Shaping a nanobody against a pyruvate/ketoisovalerate oxidoreductase domain

The starting design is a 119-residue nanobody set against a pyruvate/ketoisovalerate oxidoreductase catalytic domain-containing protein from the PVC group. Nothing here is measured: structures and binding effects alike are computed predictions.

Target: MSNVTNVKFAGLGGQGILTCTDILGRVVFDLGNDVKKAEVHGMSQRGGAITSDLRYGEKVLSPMIPVGAADYLVVLGDDQIDVNKHHMKAGGILVKPSDFDADKLSNKRTLNVALLGALSKHMDFTVEQWMDAIRAQFPERLVDVNEQAFLLGRGEGAD

Starting nanobody: EVQLVESGGGLVQPGGSLRLSCAASGFTFSDYGMSWVRQAPGKGLEWIGRIYGSGLTYYNPSLQSLVTISRDNSKNTLYLQMNSLRAEDTATYYCARGGGFRGLDADYWGQGTTVTVSS

Modelled complex:
């Protein structure tokens, strides 16, 4: 039967949640997975609560993650944990900004990619596969700052 | 015009150490990540590591115990420190800017500096 992995990203509008699902979607799609995505946001698109679902596996039948079925919950702010933790399955993995030293980010707008770095420690994709997806997502002048953010969130690199 | 010029290569005994330099010009050095890449005689390119403008580094895992990459943004200079050198470290060493994460498809390359590790 289907080996489907469910990843929910949660936060506020303007935090780059869709960029997260686009990058992860590219990683898993390039590896031959079936991929579906869904986005949910409130009546106000600016500053309101938003989630973005990404499901991948051998065969994915629907884009939305059932309540309590997320294998991974990635919150773009620690203040988003309590309102979203019911989405996560028992034994699921929570990824949050306090998992790494976010103050070391050279550009605070790269927090979303740093969270992908933290998420990546729980997945069987190589740093190279993630970096290829990041490079494809951003114009050349923005690639270096996002690669740095990813490595910071993953806890790799020196200095 | 972007220019990268490596220096510091030469003959060194096994177990020795060597520091290579790469002088950069024609661009805002601190804005760019840089890579070191080497090519042993008759072999393909081997990525050594990458350093970002902030000083953050990421190394080829097979070489991480041998090498340290650093930069001085005030001098537009990239460095490669190599320790405990072995005969298999004999290669031409290049600095590079651009291309993918590994830098093997970089758009800008130096001319290279040759390191020979021999008794």

Numbering runs sequentially along each chain, without an antibody scheme. The nanobody's CDR2 region lies along the target helix bearing D144, E147, Q148 and L151 and reaches the loop beyond it. CDR3 meets another target helix at V127, E128, M131 and R135. Each variant is made from the best design so far, called the reference, and compared with it.

Does L56→I, at a CDR2 leucine resting on target Q148, L151, G157 and A158, cost anything in binding? No, predicted binding roughly holds, and the reference stays. Isoleucine keeps the two helix contacts but loses those with the loop, and binder T57 loses its backbone hydrogen bond to target A158. The helix contacts may matter more here.

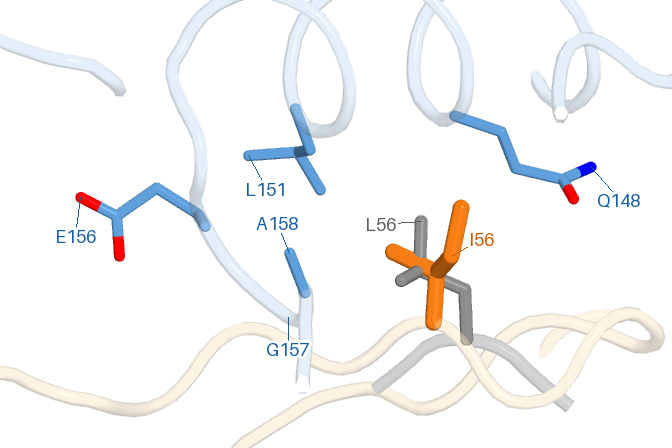
L56→I beside target Q148, L151, G157 and A158, with the old side chain gray, the new one orange and target residues blue. Here and below, any dashes link polar atoms that lie close in one sampled model; the text goes by what most predictions agree on, which may be fewer bonds.

Does G55→N, at a CDR2 glycine grazing target A158 and D159, compromise recognition? No, modelled recognition is about the same, and glycine stays. Asparagine finds no lasting contact, and the backbone bond from binder T57 to target A158 again goes, apparently at little cost.

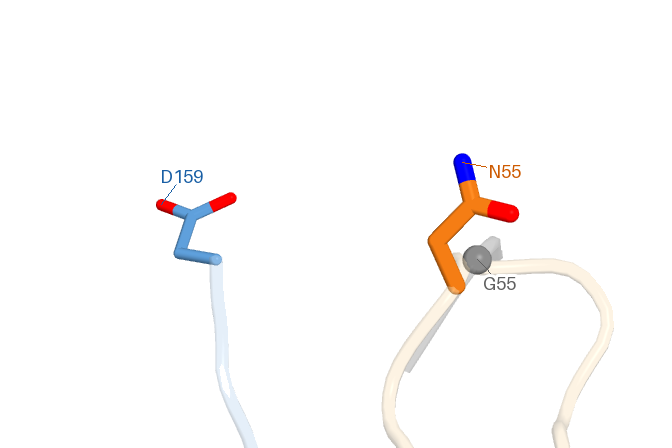
G55→N beside target D159.

Is G100→W, at a CDR3 glycine just brushing target R135, a poorer binder than the reference? Yes, it is predicted to be far poorer. The variant cannot be placed reliably, so its contacts offer no explanation. A large hydrophobic ring may be ill suited to this charged neighborhood.

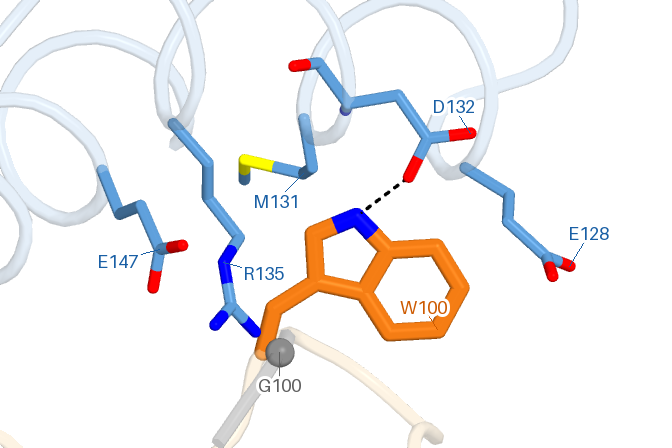
G100→W with target E128, M131, D132, R135 and E147.

Would G100→L, at the same glycine near target R135, tighten or loosen the grip? Loosen it greatly, the prediction says, again without a dependable pose. Both results suggest that greasy side chains are unwelcome here, perhaps because they keep water from nearby charges.

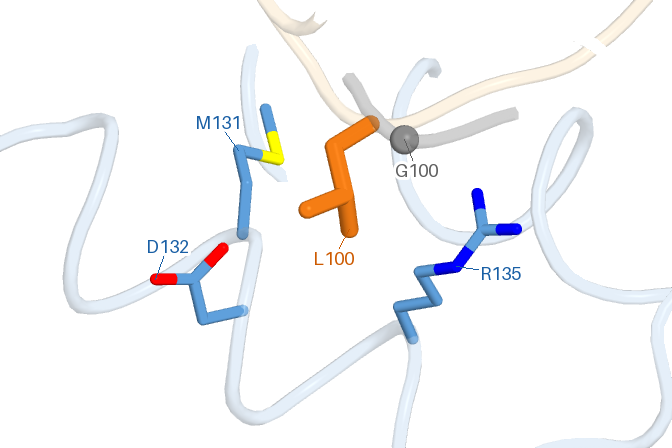
G100→L with target M131, D132 and R135.

Does S54→T, at a CDR2 serine hydrogen-bonded to target Q148, cost any binding? No, computed binding is about level, and the reference is unchanged. Threonine also carries a hydroxyl and keeps the bond, while its extra methyl seems to add little.

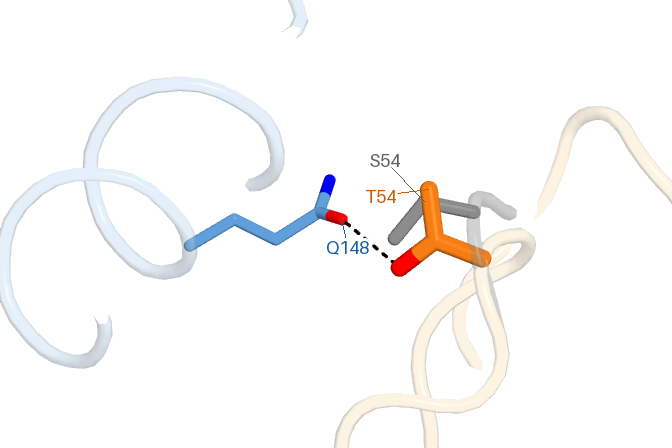
S54→T beside target Q148.

Does Y58→R, at a CDR2 tyrosine lying against target V127, L151 and E156, compromise recognition? Yes, predicted recognition is worse, and the placement becomes uncertain. Despite the nearby glutamate, a charged side chain probably suits the nonpolar valine and leucine poorly.

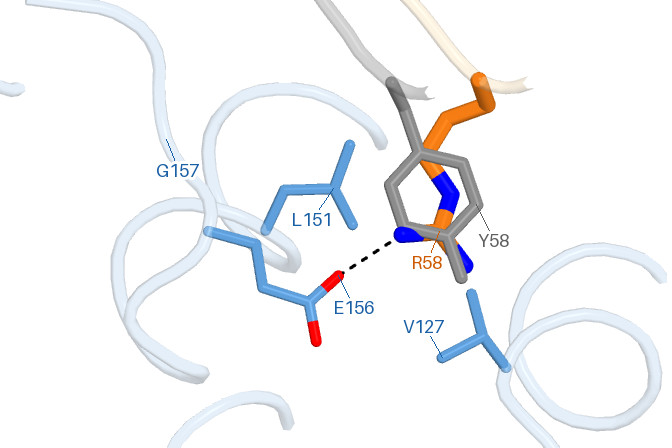
Y58→R with target V127, L151, E156 and G157.

Is F101→T, at a CDR3 phenylalanine nestled against target V127 and M131, a poorer binder than the reference? Yes, far poorer in the prediction, with no trustworthy pose. Small, polar threonine likely cannot cover the hydrophobic surface under the ring.

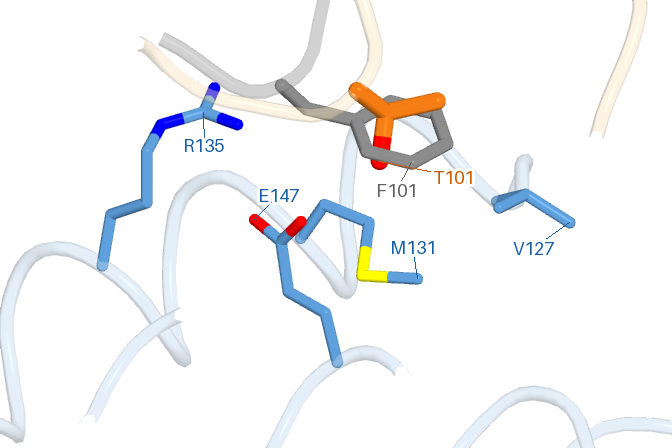
F101→T with target V127, M131, R135 and E147.

Would Y58→V, replacing the tyrosine on target V127, L151 and E156, tighten or loosen the grip? Tighten it, by the prediction, and this variant becomes the reference. Valine only brushes target L151. Elsewhere, binder Y32 gains packing with target R141, and binder R97 forms a salt bridge with target E140. Binder T57 loses its bond to target A158, and binder R102 its packing against target E128. A smaller nonpolar residue may let the nanobody settle differently, with the benefit arising away from the substitution.

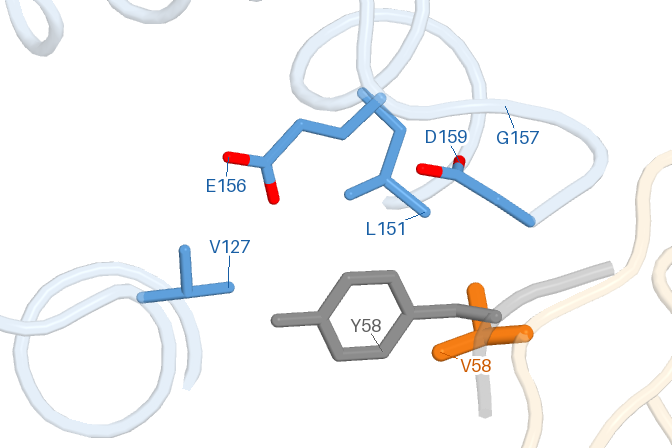
Y58→V with target V127, L151, E156, G157 and D159.

Does Y52→I cost any binding, given that this CDR2 tyrosine lies across target D144, E147, Q148 and L151 and hydrogen-bonds to E147? Yes, much of the predicted binding is lost, and no reliable pose emerges. Isoleucine has neither the broad ring nor the hydroxyl, and either loss could be responsible.

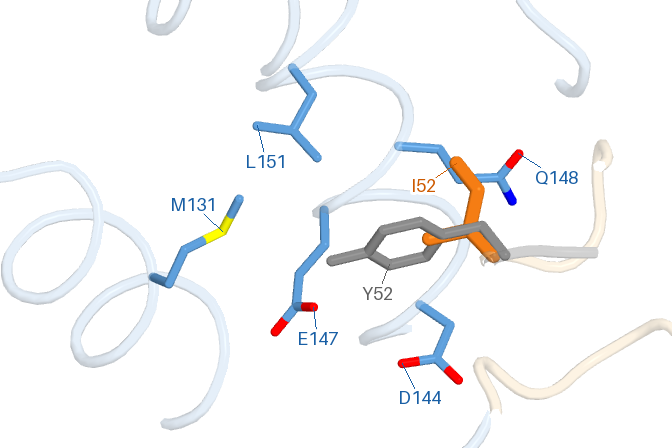
Y52→I, with the variant laid onto the earlier design's pose, beside target D144, E147, Q148 and L151.

Does L56→S, at the leucine now resting only on target L151, compromise recognition? Yes, modelled recognition suffers severely, and the pose is uncertain. Since isoleucine is tolerated in the starting design, the likely need is for nonpolar bulk, which serine lacks.

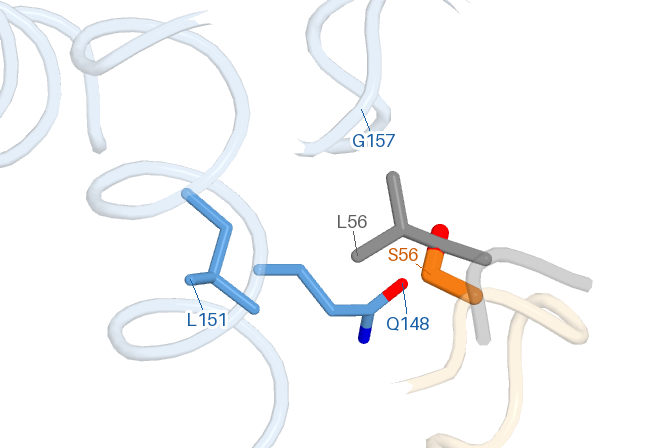
L56→S with target Q148, L151 and G157.

Is S54→A, at the serine bonded to target Q148, a poorer binder than the reference? No, it is a better predicted binder and becomes the reference, with V58 retained. Alanine only skims target S106 and Q148, but binder T57 gains two hydrogen bonds to the backbone of target A158, and binder V58 settles onto target L151. Dropping the hydroxyl may let CDR2 seat more closely, outweighing the lost bond.

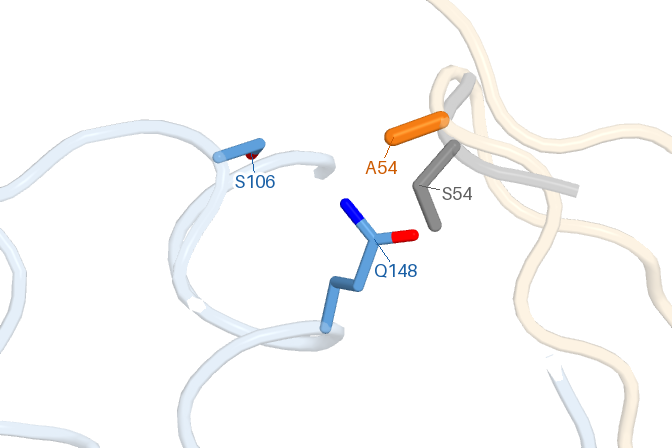
S54→A beside target S106 and Q148.

Would A54→Y, at that alanine skimming target S106 and Q148, tighten or loosen the grip? It is expected to loosen it, so alanine stays. Tyrosine presses against both residues, but binder V58 loses its packing with target L151. The ring's bulk may make local contact at the expense of the loop's overall fit.

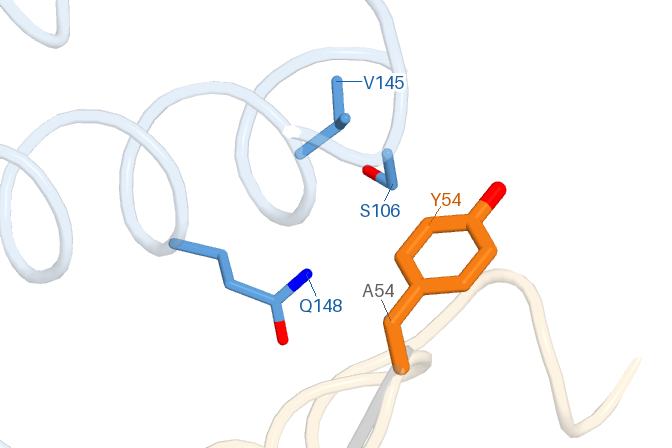
A54→Y with target S106, V145 and Q148.

Does G53→R, at a CDR2 glycine whose backbone hydrogen-bonds to target D144, cost any binding? Yes, predicted binding falls. Arginine keeps the bond and leans on that aspartate. Binder R50 switches its salt bridge from target E147 to D144, and the backbone of binder F101 gains a bond to target E147. However, binder Y32 and R97 both lose hold of target E140, which may outweigh the gains.

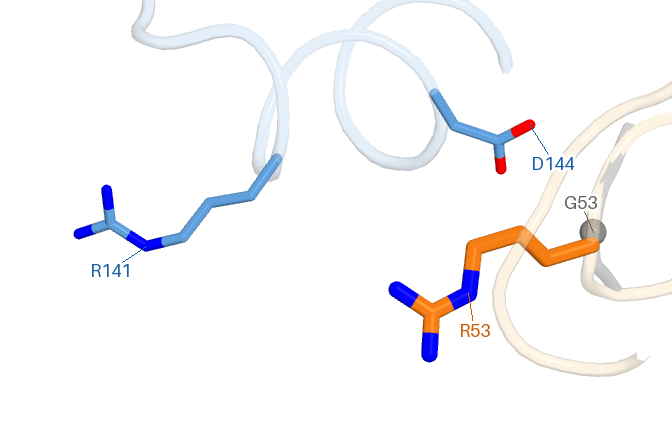
G53→R beside target R141 and D144.

Does G100→K, at the CDR3 glycine grazing target R135, compromise recognition? No, predicted recognition improves, and lysine joins A54 and V58 in the reference. It makes only glancing contact with target D132 and R135, so contacts do not explain the gain. Unlike tryptophan or leucine, a flexible, positively charged side chain may stay hydrated while complementing a largely acidic surface.

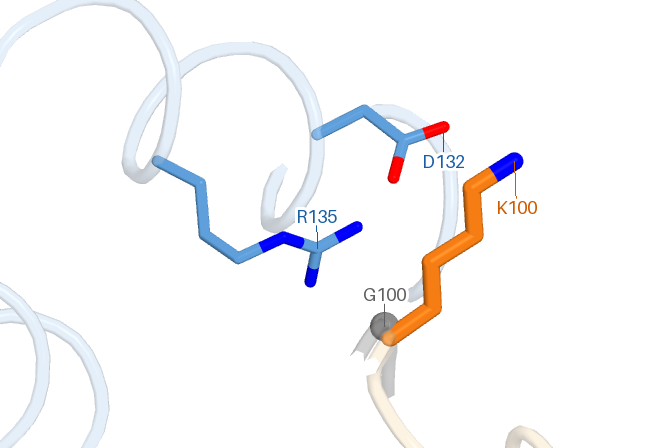
G100→K beside target D132 and R135.

Is F101→K, at the ring now covering target V127, E128, M131 and L151, a poorer binder than the reference? Yes, it is computed to be far poorer. Lysine forms a salt bridge with target E128 but gives up the packing, while binder T57 and V58 lose their hold on target A158 and L151, respectively. A charge pair apparently cannot replace this hydrophobic anchor.

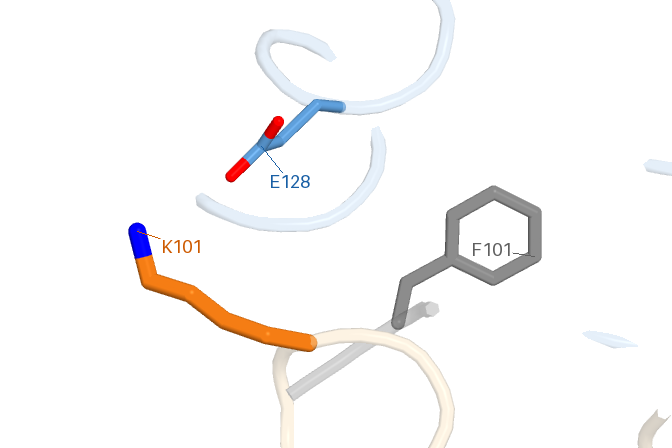
F101→K beside target E128, with the old binder laid onto the new pose.

Would F101→L, at the same ring on target V127, E128, M131 and L151, tighten or loosen the grip? Likely neither: predicted binding is about equal, and phenylalanine stays. Leucine rests only on target L151, which binder V58 no longer packs against. Set beside threonine and lysine, this suggests that sizeable nonpolar character matters more than aromaticity.

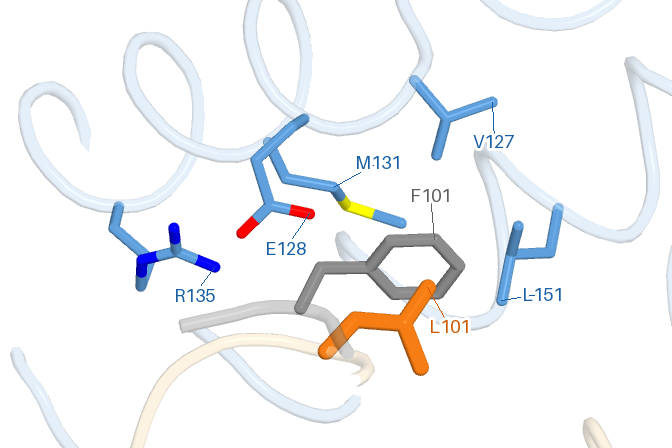
F101→L with target V127, E128, M131, R135 and L151.

The best design overall is S54→A/Y58→V/G100→K, which has a confidently modelled interface and is predicted to bind far better than the start.

Final nanobody: EVQLVESGGGLVQPGGSLRLSCAASGFTFSDYGMSWVRQAPGKGLEWIGRIYGAGLTVYNPSLQSLVTISRDNSKNTLYLQMNSLRAEDTATYYCARGGKFRGLDADYWGQGTTVTVSS

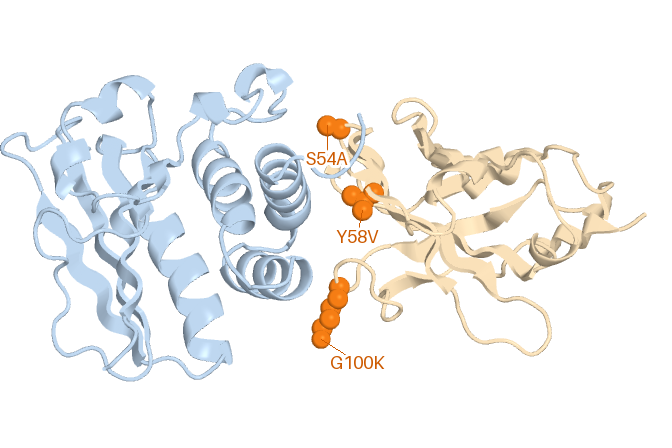
The whole final complex, with the target pale blue, the binder pale orange and the side chains of S54→A/Y58→V/G100→K as orange spheres.

What does this target want from a binder? The predictions favor a nonpolar core around target L151, V127 and M131, built from tyrosine at binder position 52, leucine or isoleucine at 56, and phenylalanine or leucine at 101. Around it, binder R50, R97 and R102 pair with target E147, E140 and E128, respectively, while the backbones of binder G33 and G53 bond to target D144 and binder T57 bonds to target A158. Of these surrounding positions, only 53 is varied.

At the edges, the predictions favor glycine at binder position 53, compact alanine at 54, valine at 58 and lysine at 100. They disfavor isoleucine at 52, arginine at 53, a bulky ring at 54, large hydrophobic side chains at 100, and the polar or charged replacements tried at 56, 58 and 101, even when one makes a new salt bridge.